Mutations in a minibinder against a bacterial ATP-binding protein

Let us begin on the surface of the target, an ATP-binding protein from Pseudomonadota, or possibly one domain of it. The area covered by the binder ran from the exposed edge of a beta sheet, across a glycine-rich loop, to neighbouring helices bearing charged and aromatic side chains. The binder, 93 residues long, met it with three helices and a short strand.

Target sequence: MGFQQALDRASSLLRTHPRIVFMMCGIAGSGKTTFAQALEGMGCRRLSIDEEIWRTYGRFGVDYPEDEYPILQASAEKILREQLVEMLQTGTKAVIDFSFWKSQTRADYRELVHRNGHHCQIVFLKVPENVLRKRLVNRASRRDANAAFPMGVS

Starting binder: MTKEERQKAIEKAQDMYLKEYMKNQDGQDEEIIDKPGTLAVDNDNPNDSKDDAFRKLRSFKLFVMKMKREHPEDAENYDAALEYIDEYMEALN

Modelled complex:
């Protein structure tokens, strides 16, 4: 379904489930954070690894060595998991924007949410390959192969 | 390194990252497709905010840094890609 249609569906789920956690799945730049921020605006507490790293350790490549980022992701997840448990125990609605690449990690969090009497809603954002390529590359890099500066983009 | 060699190195790194990115997205899709109640969202036209652009560039940079560590024989090519990424990230603030 489309992005706005999915937001409308999520809004309906928020109205019908007093205890709910949304699990955001998708790759960097898939729109996970935008979707999660919309849910926050609807009353969810938002837990974000990227924001926890910013809050605790600072700016990427400025306040810590860039190659430490994966270690900081793991540390931030541990902190946020404890916060999630506290929210689940109080019945707080939440949206979690973590790295959910591994199916075992997704299963572990789904079980945690269910054990604490919350509905668990996975939201999986997919982006087509051609869109990902445009977002990753500057205009000159591969469009030369396809269209040799076809637009000039004046 | 020549301008052409630099551009080829950047494009190769982009293609390698995109292949890994699509492999990971497809792997998630396969594993999630059988879970009832999943909201599958087709984001065909994501709004590319500064934050989303920065996250993609960070992810790409970390991938290239990993490739450089694993394949030091290609370090010059990966350094060209890293310089490109740094220029783009600097332009975003």
């Amino acid at each position: 379904m489309g992005f706005q249609q999915a937001l409308d569906r999520a809004s309906s789920l928020l109205r019908t489930h007093p205890r709910i956690v949304f699990m955001m799945c998708g790759i960097a730049g898939s729109g996970k954070t935008t979707f999660a921020q919309a849910l926050e605006g609807m009353g969810c507490r938002r837990l974000s690894i990227d924001e926890e790293i910013w809050r605790t350790y600072g700016r990427f490549g400025v306040d810590y060595p860039e190659d430490e980022y994966p270690i900081l992701q793991a540390s931030a997840e541990k902190i946020l998991r404890e916060q999630l448990v506290e929210m689940l125990q109080t019945g707080t609605k939440a949206v979690i924007d973590f790295s959910f690449w591994k199916s075992q990690t997704r299963a572990d969090y789904r079980e945690l949410v269910h054990r604490n009497g919350h509905h668990c809603q996975i939201v999986f954002l997919k982006v087509p390959e051609n869109v990902l390529r445009k977002r990753l590359v500057n205009r000159a890099s591969r469009r030369d192969a396809n269209a040799a500066f076809p637009m000039g983009v004046s | 390194m020549t301008k052409e060699e630099r551009q080829k190195a950047i494009e190769k790194a982009q293609d390698m990252y995109l292949k890994e990115y699509m492999k990971n997205q497809d792997g998630q899709d396969e594993e999630i497709i059988d879970k009832p109640g999943t909201l599958a969202v087709d984001n065909d036209n994501p709004n590319d905010s500064k934050d989303d652009a920065f996250r993609k560039l960070r992810s790409f940079k970390l991938f290239v840094m990993k490739m450089k560590r694993e394949h030091p024989e290609d370090a010059e090519n990966y350094d060209a890609a890293l310089e490109y990424i740094d220029e783009y990230m600097e332009a975003l603030n």

Every effect was inferred by comparing predicted interfaces, so both structures and outcomes were computed rather than measured. Each mutant was made from the running best, initially the starting binder, and compared with it.

We start with Y21F/F60W. The binder's Tyr21, in the first helix, lay against the target's Ile27, Ala28 and Leu132 and hydrogen bonded to the Ala28 backbone. The binder's Phe60, in the second helix, had no lasting partner. The pair was expected to leave affinity unchanged. Phe21, lacking the hydroxyl, lost the hydrogen bond and settled against the target's Ile27 and Trp101, while Trp60 grazed Leu136. New packing may have offset the loss.

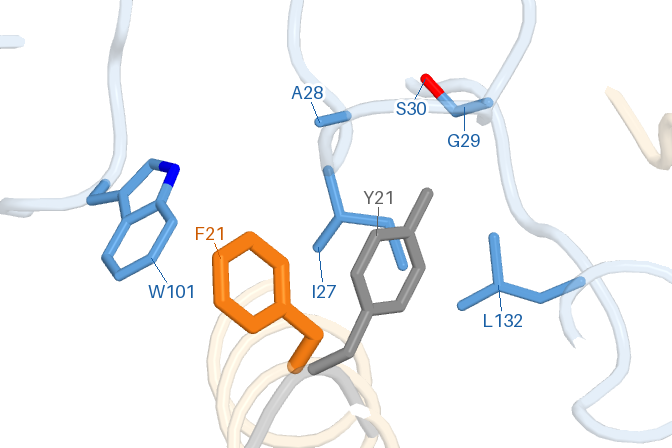
Y21F is shown near the target's Ile27, Ala28, Trp101 and Leu132, with the old side chain gray, the new one orange and target residues blue. These views use one predicted model apiece and draw its polar contacts as dashes; the text goes by what most predictions agree on, which may be fewer bonds.

D48I replaced a binder loop aspartate that formed a salt bridge with the target's Arg135. No real change in affinity was expected. The isoleucine gave up the bridge and only brushed the target's Met151 and Gly152. Salt bridges open to water often contribute little, which may have been true here.

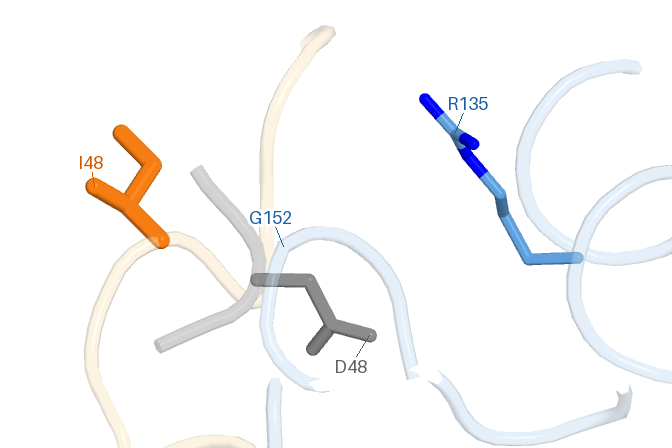
D48I is shown with the target's Arg135 and Gly152.

L18S/L62V changed two binder leucines. Leu18, in the first helix, rested on the target's Glu129, Leu132 and Arg133, and Leu62, in the second, on the target's Phe60 and Tyr69. This mutant was expected to reduce affinity. Ser18 hardly reached Leu132 and Arg133, Val62 kept Phe60 but traded Tyr69 for Pro70, and the binder shifted. The smaller side chains probably buried less hydrophobic surface, although neither mutation could be blamed alone.

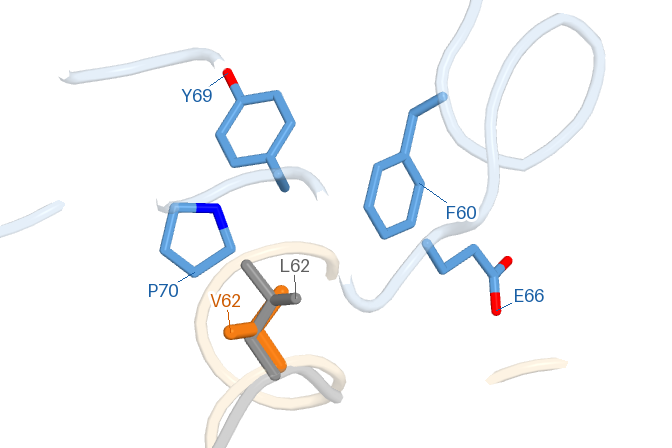
L62V is shown among the target's Phe60, Glu66, Tyr69 and Pro70.

Q7S shortened a glutamine in the binder's first helix that made no consistent contact. Expected affinity stayed about the same. The serine found no partner either, as one would anticipate outside the interface.

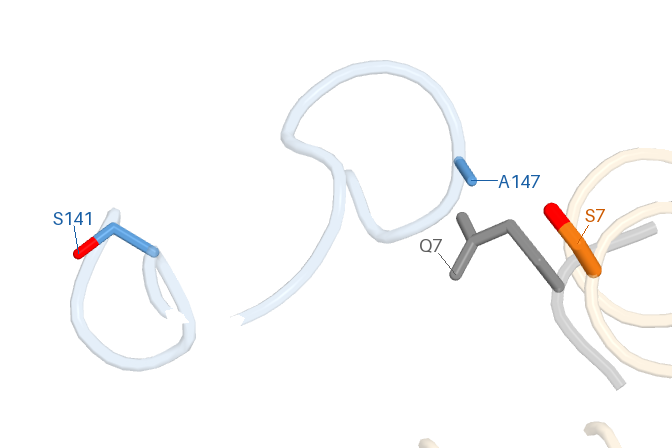
Q7S is shown with the target's Ser141 and Ala147.

D44E lengthened a binder loop residue that skimmed the target's Pro128 and Val131. It was expected to make little difference to affinity. Glutamate kept the same charge and the same faint contacts. Elsewhere, the binder's Tyr21 lost its hydrogen bond to Ala28 and its packing against Leu132, a further hint that these were dispensable.

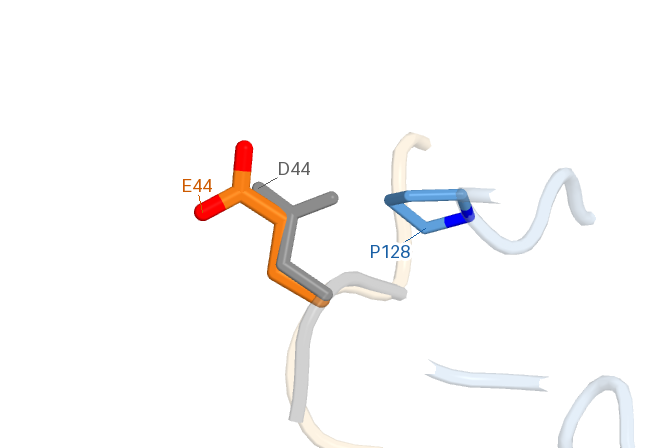
D44E is shown beside the target's Pro128.

A40M/V41Q took us to the binder's strand. Ala40 shared a backbone hydrogen bond with the target's Met1. Val41 paired its backbone with the target's Phe124 and Lys126 and tucked its side chain against Phe3, Ala6 and Leu125. Affinity was expected to hold steady. Yet the binder moved, those contacts disappeared, and both new residues merely grazed Lys126. The first helix gained some packing against the target's Trp101 and Phe124, but the contacts did not really explain this tolerance.

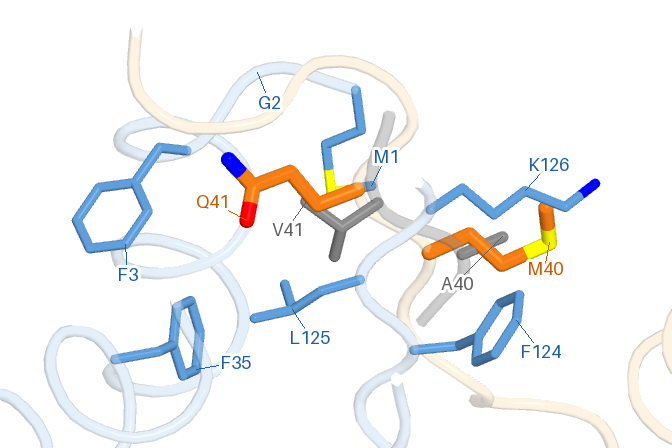
A40M/V41Q is shown with the target's Met1, Phe3, Phe124, Leu125 and Lys126.

D48S returned to the loop aspartate that paired with the target's Arg135. The expected effect on affinity was negligible. Ser48 lightly touched the target's Thr34, while the binder's Asn45 picked up a hydrogen bond to Arg135. With both isoleucine and serine tolerated, position 48 did not appear to need a charge.

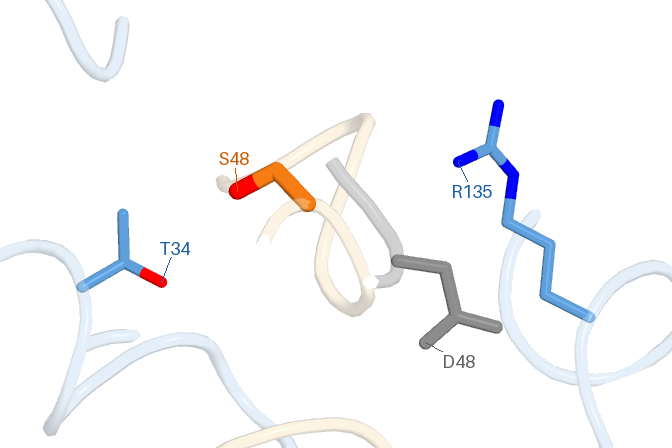
D48S is shown with the target's Thr34 and Arg135.

N43H altered the residue just beyond the binder's strand, which touched the target's Phe3 and hydrogen bonded to the backbones of Ser30 and Lys126. This mutation was expected to preserve affinity. Histidine reproduced all of those contacts, probably because its ring nitrogens could stand in for the asparagine amide.

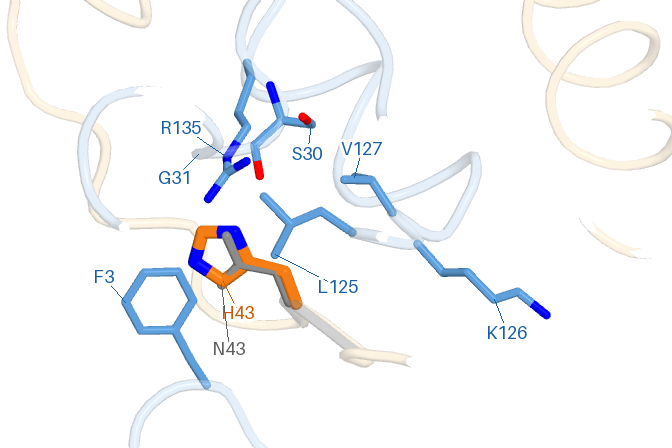
N43H is shown near the target's Phe3, Ser30 and Lys126.

Q28Y put an aromatic ring in the binder's first helix, where glutamine had leaned on the target's Trp101 and Phe124. It was expected neither to enhance nor to reduce affinity. Tyrosine kept both partners, reached Gly26, Ile27 and Phe100, and hydrogen bonded to the Trp101 backbone. Why the broader contact brought no benefit was unclear.

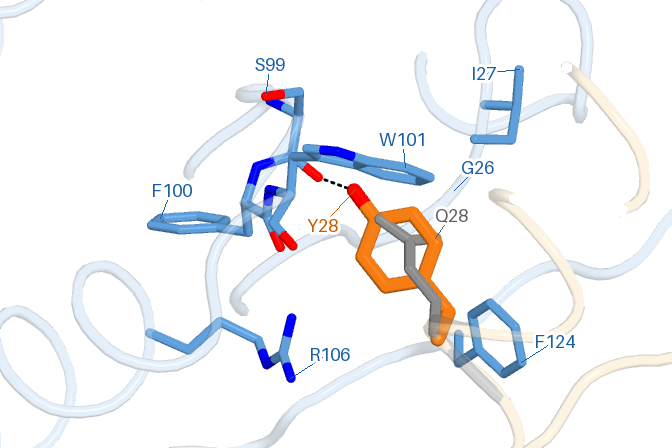
Q28Y is shown among the target's Gly26, Ile27, Phe100, Trp101 and Phe124.

I32E placed a charge near the end of the same helix, where isoleucine had touched the target's Cys25, Arg106 and Phe124. Comparable affinity was expected. The glutamate formed salt bridges with the target's Arg106 and Arg110 and lay against Ile122 and Phe124. Those bridges may only have repaid the cost of removing water from a carboxylate. The starting binder remained the running best.

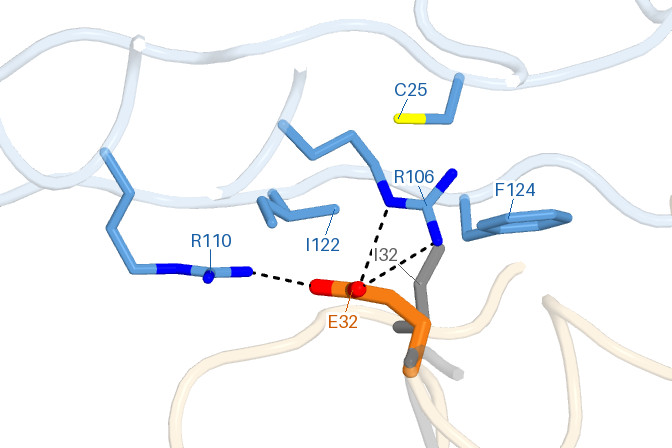
I32E is shown with the target's Cys25, Arg106, Arg110 and Phe124.

Y88E changed a tyrosine in the binder's third helix that had no stable contact with the target. This mutation was expected to enhance affinity, and the mutant became the running best. Glu88 lay against the target's Arg139. Elsewhere, the binder's Gln14 gained a hydrogen bond to the target's Leu136 backbone, its Asp29 packed against Lys126, and its Asn24 left Trp101. A negative charge plausibly suited this arginine-rich stretch of the target, although Glu88 showed no salt bridge.

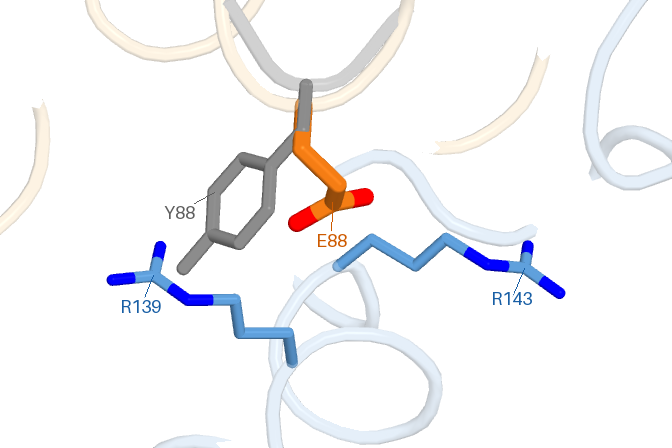
Y88E is shown near the target's Arg139 and Arg143.

With Y88E carried forward, E87D shortened the neighbouring glutamate, which had no regular partner on the target. Affinity was expected to stay where it was. The aspartate kept the charge and likewise made no lasting contact, and it was not retained.

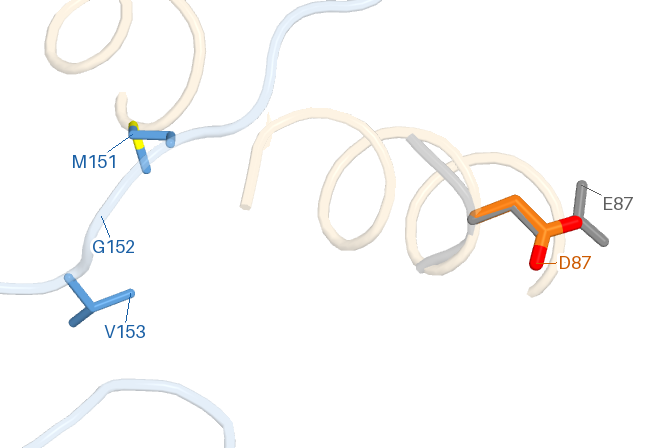
E87D is shown with the target's Met151, Gly152 and Val153.

Q25D/L39S altered both the binder's first helix and its strand. Gln25 had touched the target's Lys126 and Val127 and hydrogen bonded to the Val127 backbone. Leu39 had rested on the target's Arg9, Gln121 and Val123, with its backbone paired to Ile122 and Phe124. Together the mutations were expected to enhance affinity, and both joined Y88E in the running best. Asp25 only brushed the target's Trp101 and Arg106, while Ser39 kept the backbone pairing and hydrogen bonded to Gln121. The binder also shifted, bringing its Ile10 onto the target's Val137 and its Gln14 from Leu136 to Arg133, while its Tyr21 lost the Ala28 hydrogen bond and the Leu132 contact. The gain may have come from this reseating, but neither mutation could be credited separately.

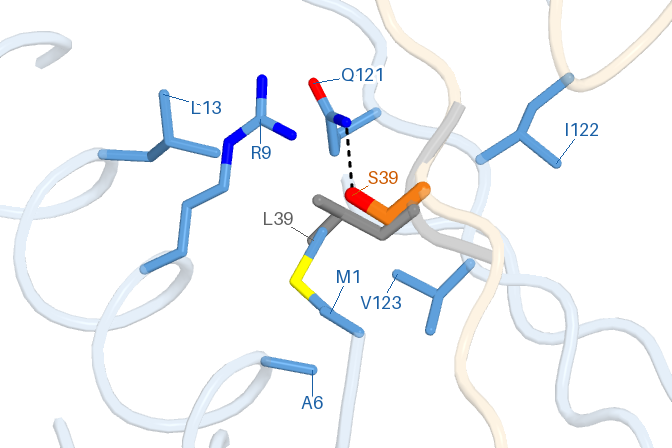
L39S is shown among the target's Arg9, Gln121, Ile122 and Val123.

R55E reversed a charge in the binder's second helix, where arginine had lain against the target's Thr33 and formed a salt bridge with Asp50. The reversal was expected to reduce affinity, and it was dropped. Glu55 touched the target's Ala28 and found a new salt bridge with Lys32, but it also sat close to Asp50. Turning attraction to that aspartate into repulsion probably outweighed the new pairing.

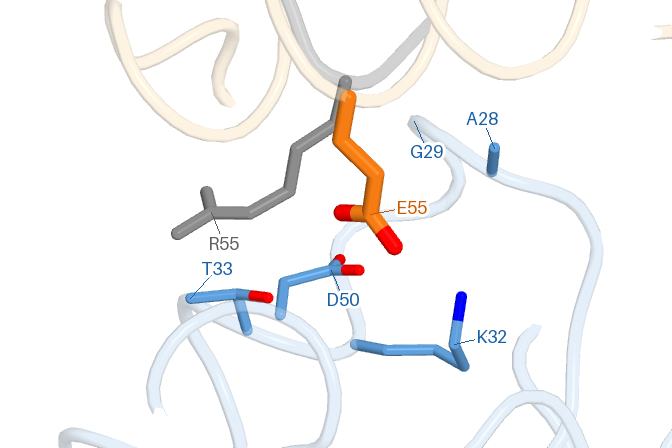
R55E is shown with the target's Ala28, Lys32, Thr33 and Asp50.

S39L/R55E combined the same replacement of the arginine facing Asp50 with a return to leucine in the strand, where serine had hydrogen bonded to the target's Gln121. Reduced affinity was expected, so the running best stood. Leu39 regained its contacts with the target's Arg9, Gln121 and Val123, while Glu55 again paired with Lys32 close to Asp50. Since R55E had been unfavorable alone, it was the likelier cause, and the leucine's own effect remained unresolved.

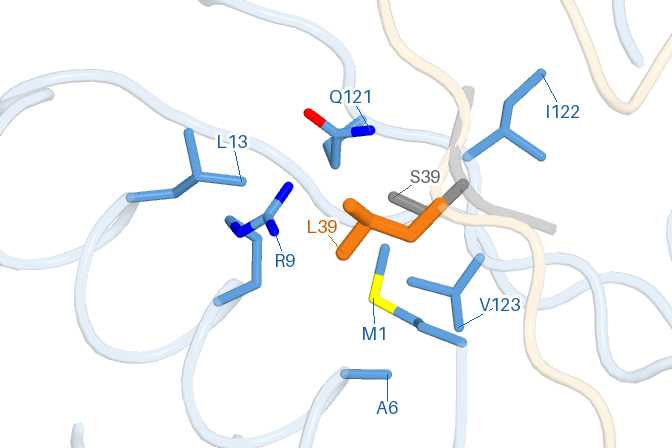
S39L is shown beside the target's Arg9, Gln121 and Val123.

The best design overall therefore carried Q25D/L39S/Y88E. Its interface was predicted with confidence, and the combination was expected to enhance affinity over the starting binder.

Final binder: MTKEERQKAIEKAQDMYLKEYMKNDDGQDEEIIDKPGTSAVDNDNPNDSKDDAFRKLRSFKLFVMKMKREHPEDAENYDAALEYIDEEMEALN

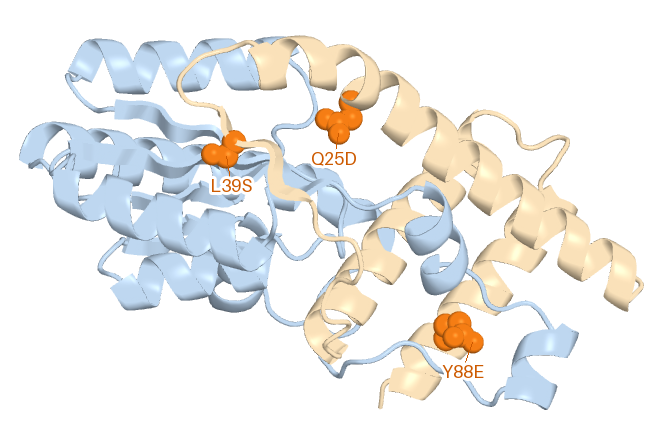
The whole final complex is shown with the target pale blue, the binder pale orange and the side chains changed by Q25D/L39S/Y88E as orange spheres.

So what did this target want from a binder? The predictions favored arginine at binder position 55, facing the target's Asp50, and leucines at 18 and 62, tested only together, against the target's Leu132 and its Phe60 and Tyr69. They preferred glutamate to tyrosine at 88, although in the final complex it was the binder's Glu11 that paired with Arg139. They also favored Asp25 and Ser39 as a pair, with the binder's strand running along the target's sheet edge through backbone hydrogen bonds.

Binder positions 7, 28, 32, 43, 44, 48 and 87 tolerated the replacements tried, and added contacts or salt bridges did not by themselves raise expected affinity. What the predictions argued against was shrinking both interface leucines at once, or placing an acidic side chain at position 55 beside the target's Asp50.